Interviewer: The target is the DUF4780 domain-containing protein from Psylliodes chrysocephalus.

Target sequence: MYGISYKDAATSHLKVAIIDKTNPYGKITAEREILVKNTLMAELDKTVLYASCSKTKPPIFRFWTHSGEIMRVTCDDDLTLEWLKIKVPTLKIWKGATITIVRMDELPKLTKAALWIQREAQA

Starting minibinder: NDDEEIDELMELVRELVREAEPDGLLSMEIKSLAAAIVWIYRRVKRGGASPEEKRRAAREMKRKVRELRRLIRRARREARA

Co-folded model of the target and the binder:
């Protein structure tokens, strides 16, 4: 617990994963990742258009990648994270899509639990 | 002066985005950063900004424009590899 830096502890919640809850391990295929990203880009364009009339700063994404079939995002601040928390659950891009955000540091727990259950069922 | 620098920085942003867009280089990182620079610019240009507010905006825009150039340059290098 106290072995991480103060800066890392204060910003660790800004590192998130966008996952599909209906899939094992929350996986999003490369083809579906493109659909999610393009939809969120369109939402970003709308946010920029309307933000010019307000004091609310637009979101800033420090890092955005797709690896291990997981969309991994680092938000610049809490405002950016809240933008994602509002927009991501509204994504109904394919039938049955249940897209959500989890903290990046929670992914190993989900993956480990799923692998354990899978191995026990197959033994 | 700060007004001239702010206008020059905004023109640089427009040029950077215009040059990157046809090459498919406008990532989520790049688009969101460019949007934040435009937001600073428009807020200051609405009028009523003090000289201090304009100085802060110019510094913030300059810092973000440097980062925007770095992100675009990196994206170009990765596309060539």
């Amino acid at each position: 617990m106290y072995g991480i830096s103060y800066k890392d502890a204060a910003t660790s919640h800004l590192k998130v994963a966008i996952i599909d809850k209906t899939n094992p391990y929350g996986k999003i295929t490369a083809e579906r990742e493109i659909l999610v990203k393009n939809t969120l880009m369109a939402e970003l364009d709308k946010t920029v258009l309307y933000a010019s009339c307000s004091k609310t700063k637009p979101p800033i994404f420090r890092f955005w990648t797709h690896s291990g079939e997981i969309m991994r995002v680092t938000c610049d601040d809490d405002l950016t994270l809240e933008w994602l928390k509002i927009k991501v659950p509204t994504l109904k891009i394919w039938k049955g899509a249940t897209i959500t955000i989890v903290r990046m540091d929670e992914l190993p727990k989900l993956t480990k639990a799923a692998l354990w259950i899978q191995r026990e069922a197959q033994a | 002066n700060d007004d001239e620098e702010i206008d020059e920085l905004m023109e640089l942003v427009r040029e950077l985005v215009r040059e990157a867009e046809p090459d498919g280089l406008l990532s989520m990182e790049i688009k969101s950063l460019a949007a934040a620079i435009v937001w600073i610019y428009r807020r200051v240009k609405r009028g009523g900004a003090s000289p201090e507010e304009k100085r802060r905006a110019a510094r913030e825009m300059k810092r973000k424009v440097r980062e925007l150039r770095r992100l675009i340059r990196r994206a170009r290098r990765e596309a060539r590899a």

Designer: Every structure and binding outcome here is predicted, not measured.

Interviewer: What does asparagine in place of the binder's Arg43 do to the interaction?

Designer: Arg43, on helix 2, has no steady target contact. The predicted interaction holds. Asparagine only grazes target Ser54, and the starting design remains the current lead.

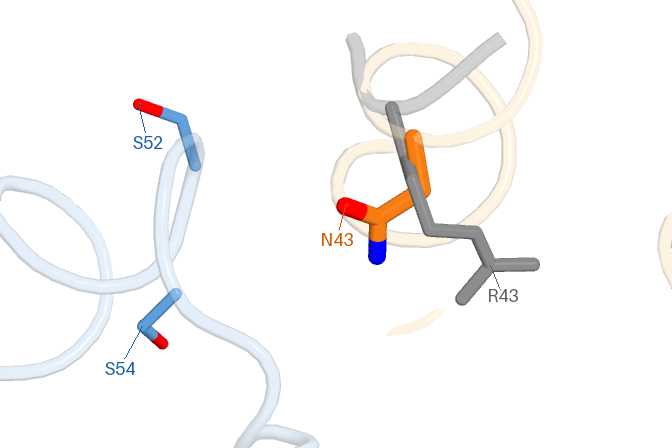
Asparagine (orange) in place of Arg43 (gray), with target Ser52 and Ser54 (blue). Here and below, any dashes link polar atoms that lie close in one sampled model; the text goes by what most predictions agree on, which may be fewer bonds.

Interviewer: Up, down or flat: tyrosine in place of Glu29, valine in place of Ser32 and aspartate in place of Trp39?

Designer: All three helix 2 residues hydrogen-bond to target backbone: Glu29 at Trp64, Ser32 at Phe61, and Trp39 at Ala51, Ser54 and Thr56. Predicted binding goes far down, with no reliable placement. Losing those bonds may explain it.

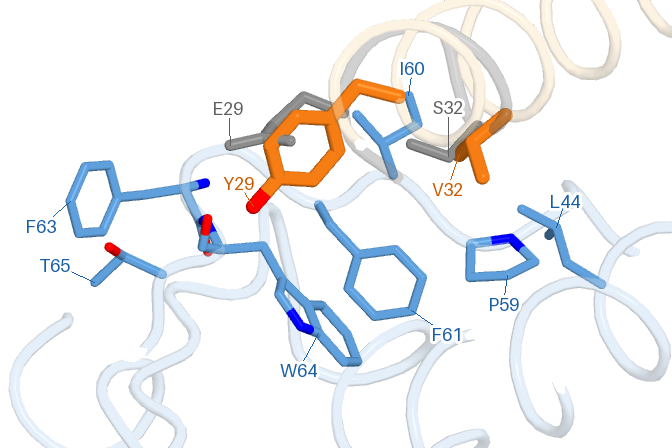
Tyrosine and valine in place of Glu29 and Ser32, overlaid on the earlier pose, with target Phe61 and Trp64.

Interviewer: Suppose asparagine goes in place of Arg46?

Designer: Arg46, on helix 2, hydrogen-bonds to target Ser52's backbone. Expect little change in binding. Asparagine makes no lasting contact, so that bond seems dispensable.

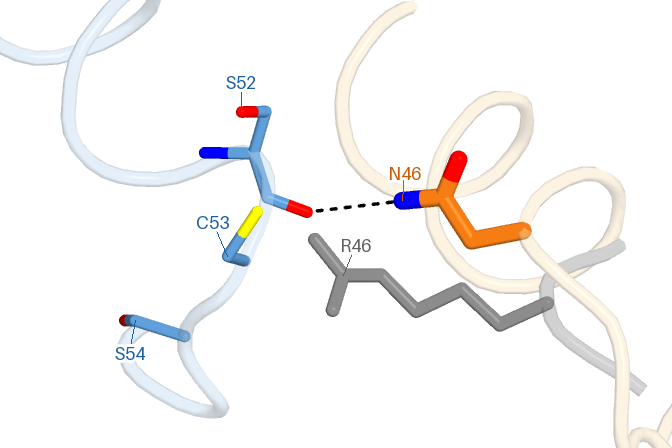
Asparagine in place of Arg46, with target Ser52, Cys53 and Ser54.

Interviewer: What is the impact of serine in place of that same Arg46?

Designer: Negligible, as modelled. Serine also loses touch with the target, again suggesting this position contributes little.

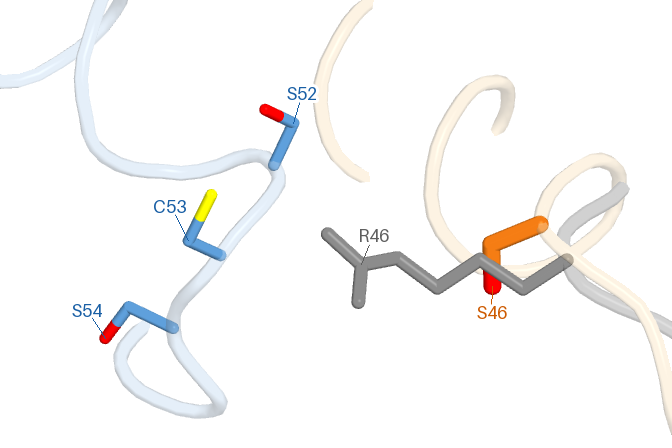
Serine in place of Arg46, with target Ser52, Cys53 and Ser54.

Interviewer: What about asparagine in place of Ser27, with arginines in place of Glu29 and Lys64?

Designer: Ser27, in a loop, brushes target Met41; Lys64, on helix 3, brushes target Ile60; Glu29 holds target Phe63 and Trp64. The predicted interaction loosens greatly. Asn27 loses contact, and Arg29 bonds to the target backbone at Arg62 instead of Trp64. Arg64 pairs with target Asp76 but approaches target Lys57. The shifted bond or charge repulsion could be responsible.

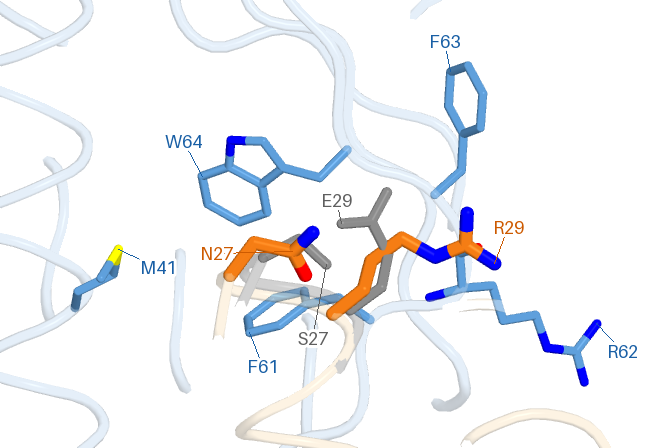
Arginine and asparagine in place of Glu29 and Ser27, with target Met41, Arg62 and Trp64.

Interviewer: Which way does binding go with alanine in place of Ser32 and lysine in place of Arg42?

Designer: Ser32 bonds to target Phe61, while Arg42, further along helix 2, rests on target Ser52. Far down, by prediction. Lysine keeps that contact. Alanine touches target Leu44 and Phe61 but has no hydroxyl for the hydrogen bond, the likelier cost.

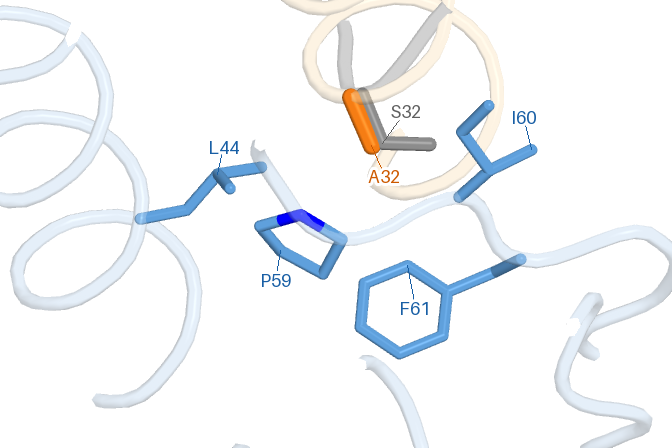
Alanine in place of Ser32, with target Leu44 and Phe61.

Interviewer: Suppose a variant has tryptophan in place of Glu29, lysine in place of Arg46 and arginine in place of Lys64?

Designer: The originals meet target Trp64, Ser52 and Ile60, respectively. Binding is expected to weaken sharply. Trp29 lies against target Phe61, Arg62 and Phe63 without the backbone bond, and Lys46 grazes target Cys53. Arg64 pairs with target Asp76 but nears the target's positive Lys57 and Arg62. Binder Glu67 gains a salt bridge to that Arg62, while Trp39 leaves target Ala51. The new bridges apparently cannot offset the losses and repulsion.

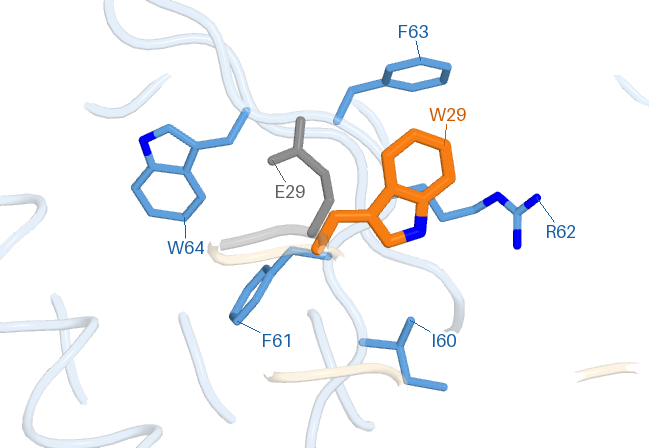
Tryptophan in place of Glu29, with target Phe61 through Trp64.

Interviewer: What impact does asparagine in place of Lys64 have?

Designer: Lys64 only skims target Ile60. The predicted impact is negligible. Asparagine gives up that contact, which seems unimportant.

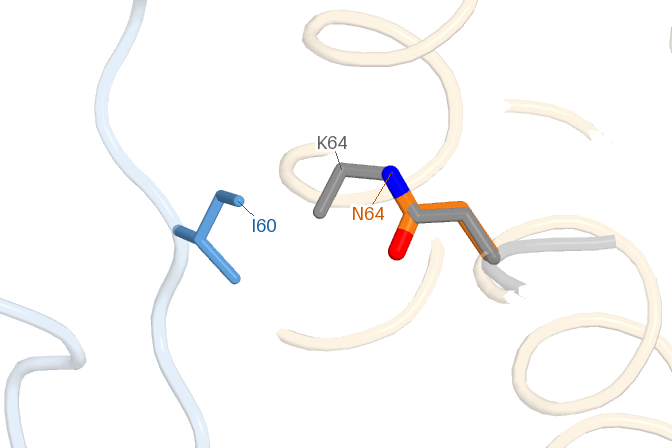
Asparagine in place of Lys64, with target Ile60.

Interviewer: What do valine in place of Glu29 and serine in place of Trp39 do?

Designer: Glu29 bonds to target Trp64, and Trp39 spreads across the target loop from Ala51 to Pro58. The modelled interaction becomes much looser. Valine touches target Phe61 through Phe63, serine reaches only target Pro58, and binder Lys31 loses its salt bridge to target Asp45. Losing the backbone bonds and the broad ring probably matters.

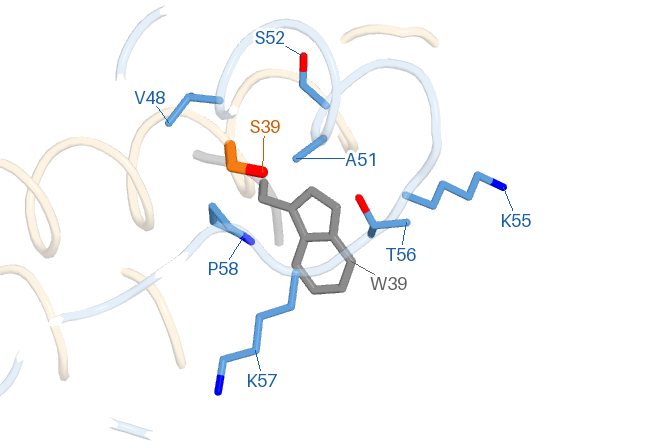
Serine in place of Trp39, with target Ala51, Thr56 and Pro58.

Interviewer: Up, down or flat for tryptophans in place of Ala36 and Arg46?

Designer: Ala36, mid-helix 2, sits against target Ile60; Arg46 bonds to target Ser52. Steeply down, as computed. Trp36 still meets Ile60, while Trp46 has no stable partner. Ser32 loses its packing against target Phe61, and Trp39 against target Ala51, suggesting that bulk at 36 disturbs its neighbours.

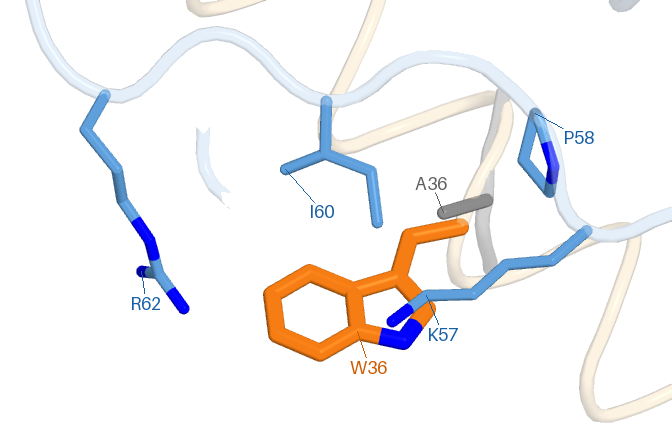
Tryptophan in place of Ala36, with target Pro58 and Ile60.

Interviewer: Suppose lysine goes in place of Ser27, glycine in place of Met28 and tyrosine in place of Arg42?

Designer: Ser27 skims target Met41, and Arg42 meets target Ser52. Met28, on helix 2, nestles among target Lys37, Leu40, Met41, Phe61 and Trp64. Predicted binding weakens drastically, with no dependable arrangement. Glycine plausibly empties that hydrophobic patch and destabilizes the helix, though its effect isn't isolated.

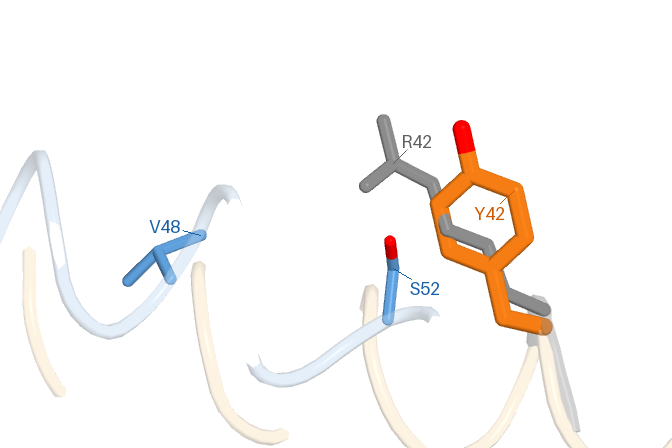
Tyrosine in place of Arg42, overlaid on the earlier pose, with target Val48 and Ser52.

Interviewer: How would you describe the impact of alanine in place of Asp23 with lysine in place of Arg42?

Designer: Asp23, on helix 1, has no regular target partner; Arg42 rests on target Ser52. The predicted impact is positive, and this variant becomes the current lead. Ala23 stays out of contact and lysine keeps Ser52, so contacts don't explain the gain. It does point to Ser32 as the problem in the earlier variant carrying Lys42.

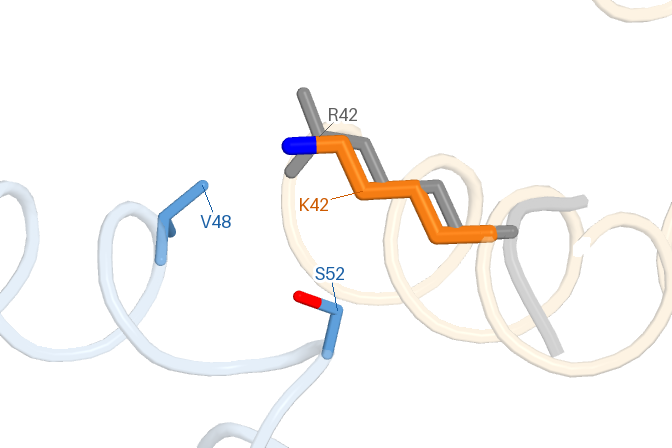
Lysine in place of Arg42, with target Val48 and Ser52.

Interviewer: What does methionine in place of Arg46 do?

Designer: Arg46 now just brushes target Ser52. Nothing notable is predicted, and the current lead stays. Methionine grazes target Ser52 and Cys53, and binder Leu33 picks up target Ile60, apparently adding little.

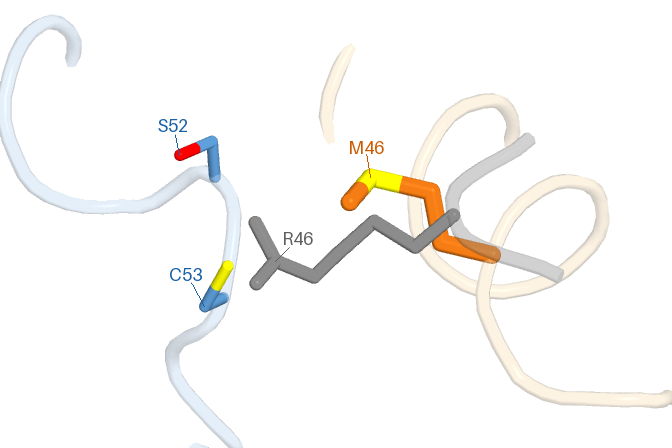
Methionine in place of Arg46, with target Ser52 and Cys53.

Interviewer: Which way for leucine in place of Ala35?

Designer: Ala35, on helix 2, touches target Val48. Predicted binding goes up, and the mutation joins the current lead. Leucine reaches both Leu44 and Val48 on the target's helix, probably covering that hydrophobic face better, although Met28 loses target Leu40.

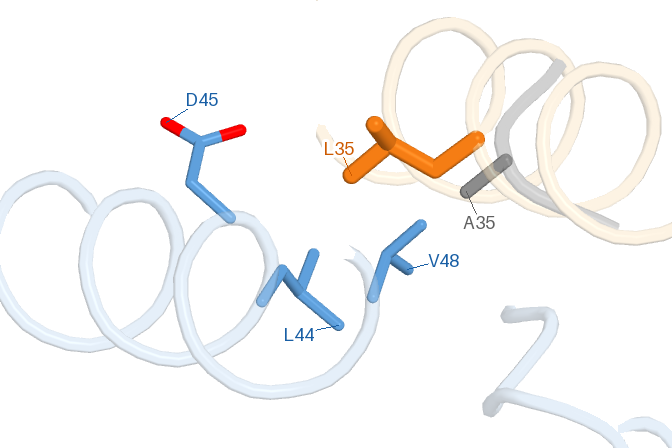
Leucine in place of Ala35, with target Leu44 and Val48.

Interviewer: Suppose methionine goes in place of Leu26 and valine in place of Ser32?

Designer: Loop residue Leu26 skims target Met41; Ser32 fits against target Ile60 and Phe61. Expect far weaker binding. No trustworthy complex emerges. Branched valine cannot make serine's hydrogen bond, a likely cause, though methionine may contribute.

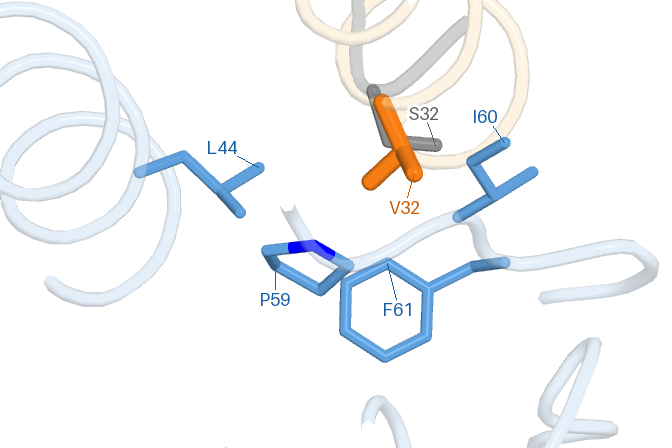
Valine in place of Ser32, overlaid on the earlier pose, with target Ile60 and Phe61.

Interviewer: And the impact of aspartate in place of Glu29 with isoleucine in place of Ala36?

Designer: Glu29 holds target Phe63 and Trp64, and Ala36 abuts target Ile60. Strongly negative, by prediction, with the binder's placement uncertain. Aspartate may be too short for the backbone bond, isoleucine too bulky, or both.

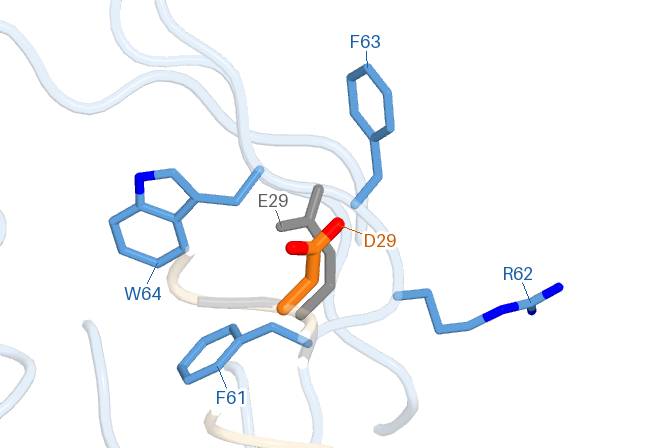
Aspartate in place of Glu29, with target Phe63 and Trp64.

Interviewer: What do asparagine in place of Arg43, valine in place of Ile72 and glutamine in place of Ala81 do?

Designer: Arg43 now brushes target Ser54 and Lys55; Ile72 on helix 3 and terminal Ala81 make no steady contact. The predicted interaction tightens, and all three mutations enter the current lead. Asn43 grazes target Cys53 and Ser54, while the other two remain unengaged. Leu35 gains target Leu49, and Lys42 bonds to target Val48's backbone. A subtle resettling may explain it, but no single mutation earns the credit; Asn43 alone was neutral earlier.

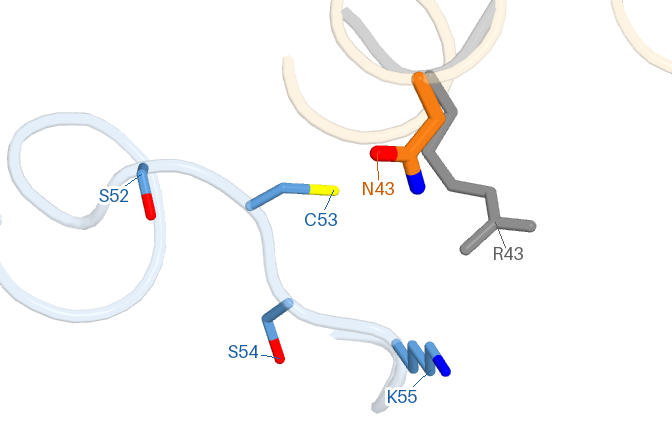
Asparagine in place of Arg43, with target Cys53, Ser54 and Lys55.

Interviewer: Up, down or flat for leucine in place of Ser32?

Designer: Ser32 touches target Ile60 and bonds to target Phe61. Far down, as modelled, with no convincing fit. This lone mutation suggests the site needs a small hydrogen-bonding side chain.

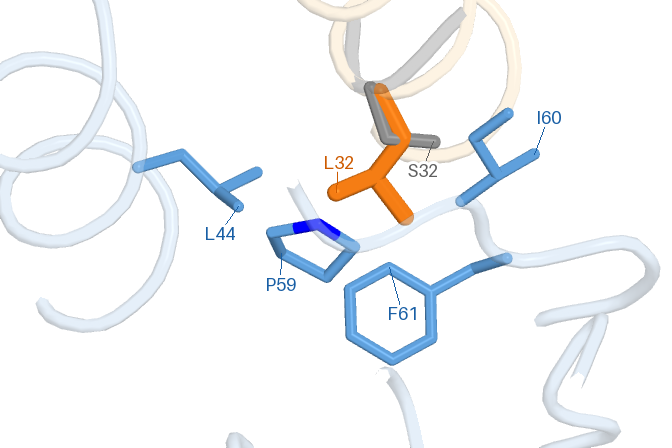
Leucine in place of Ser32, overlaid on the earlier pose, with target Ile60 and Phe61.

Interviewer: Suppose serine goes in place of Ala36, glutamine in place of Lys42 and asparagine in place of Arg46?

Designer: Ala36 meets target Ile60, Lys42 bonds to the target backbone at Val48 and Ala51, and Arg46 rests on target Cys53. Binding is expected to weaken. Serine keeps Ile60, but Gln42 only grazes Val48, Asn46 skims target Ser52, and Leu35 loses target Leu49. Losing lysine's bonds is a plausible cause.

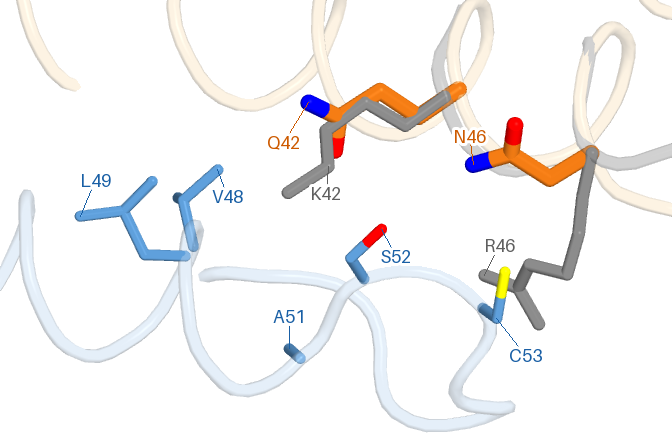
Glutamine and asparagine in place of Lys42 and Arg46, with target Val48, Ala51 and Cys53.

Interviewer: Which design comes out best?

Designer: The one carrying Ala23, Leu35, Lys42, Asn43, Val72 and Gln81. It is predicted to bind far better than the start, with a confidently modelled interface.

Its sequence: NDDEEIDELMELVRELVREAEPAGLLSMEIKSLALAIVWIYKNVKRGGASPEEKRRAAREMKRKVRELRRLVRRARREARQ

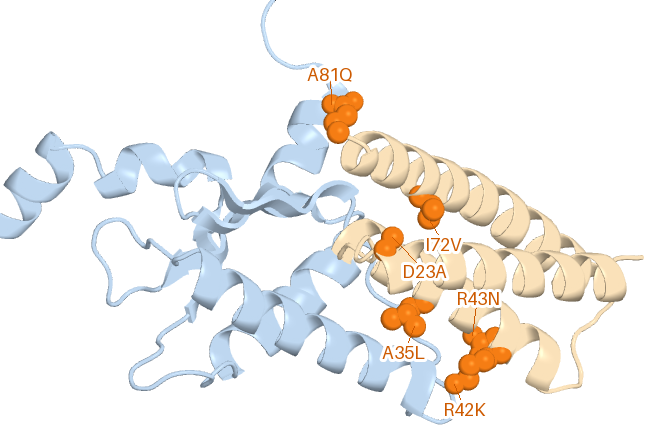
The final complex, with the target pale blue, the binder pale orange and mutated side chains as orange spheres.

Interviewer: What does this target want from a binder?

Designer: The predictions favor a helix that combines hydrophobic packing with hydrogen bonds to the target's backbone. Met28 fills the patch around target Met41, Phe61 and Trp64, leucine at 35 covers target Leu44, Val48 and Leu49, and Val38 adds to the contact with Val48. The backbone bonds come from glutamate at 29 to target Trp64, serine at 32 to target Phe61, tryptophan at 39 to target Ser54, and lysine at 42 to target Val48 and Ala51. Lys31 supplies a positive partner for target Asp45.

They disfavor hydrophobic replacements for Ser32. Judging from combined mutations only, they also argue against replacing Glu29, shrinking Met28 or Trp39, enlarging Ala36, or putting arginine at binder position 64 near the target's positive residues. Position 46 tolerates asparagine, serine or methionine, with no predicted gain.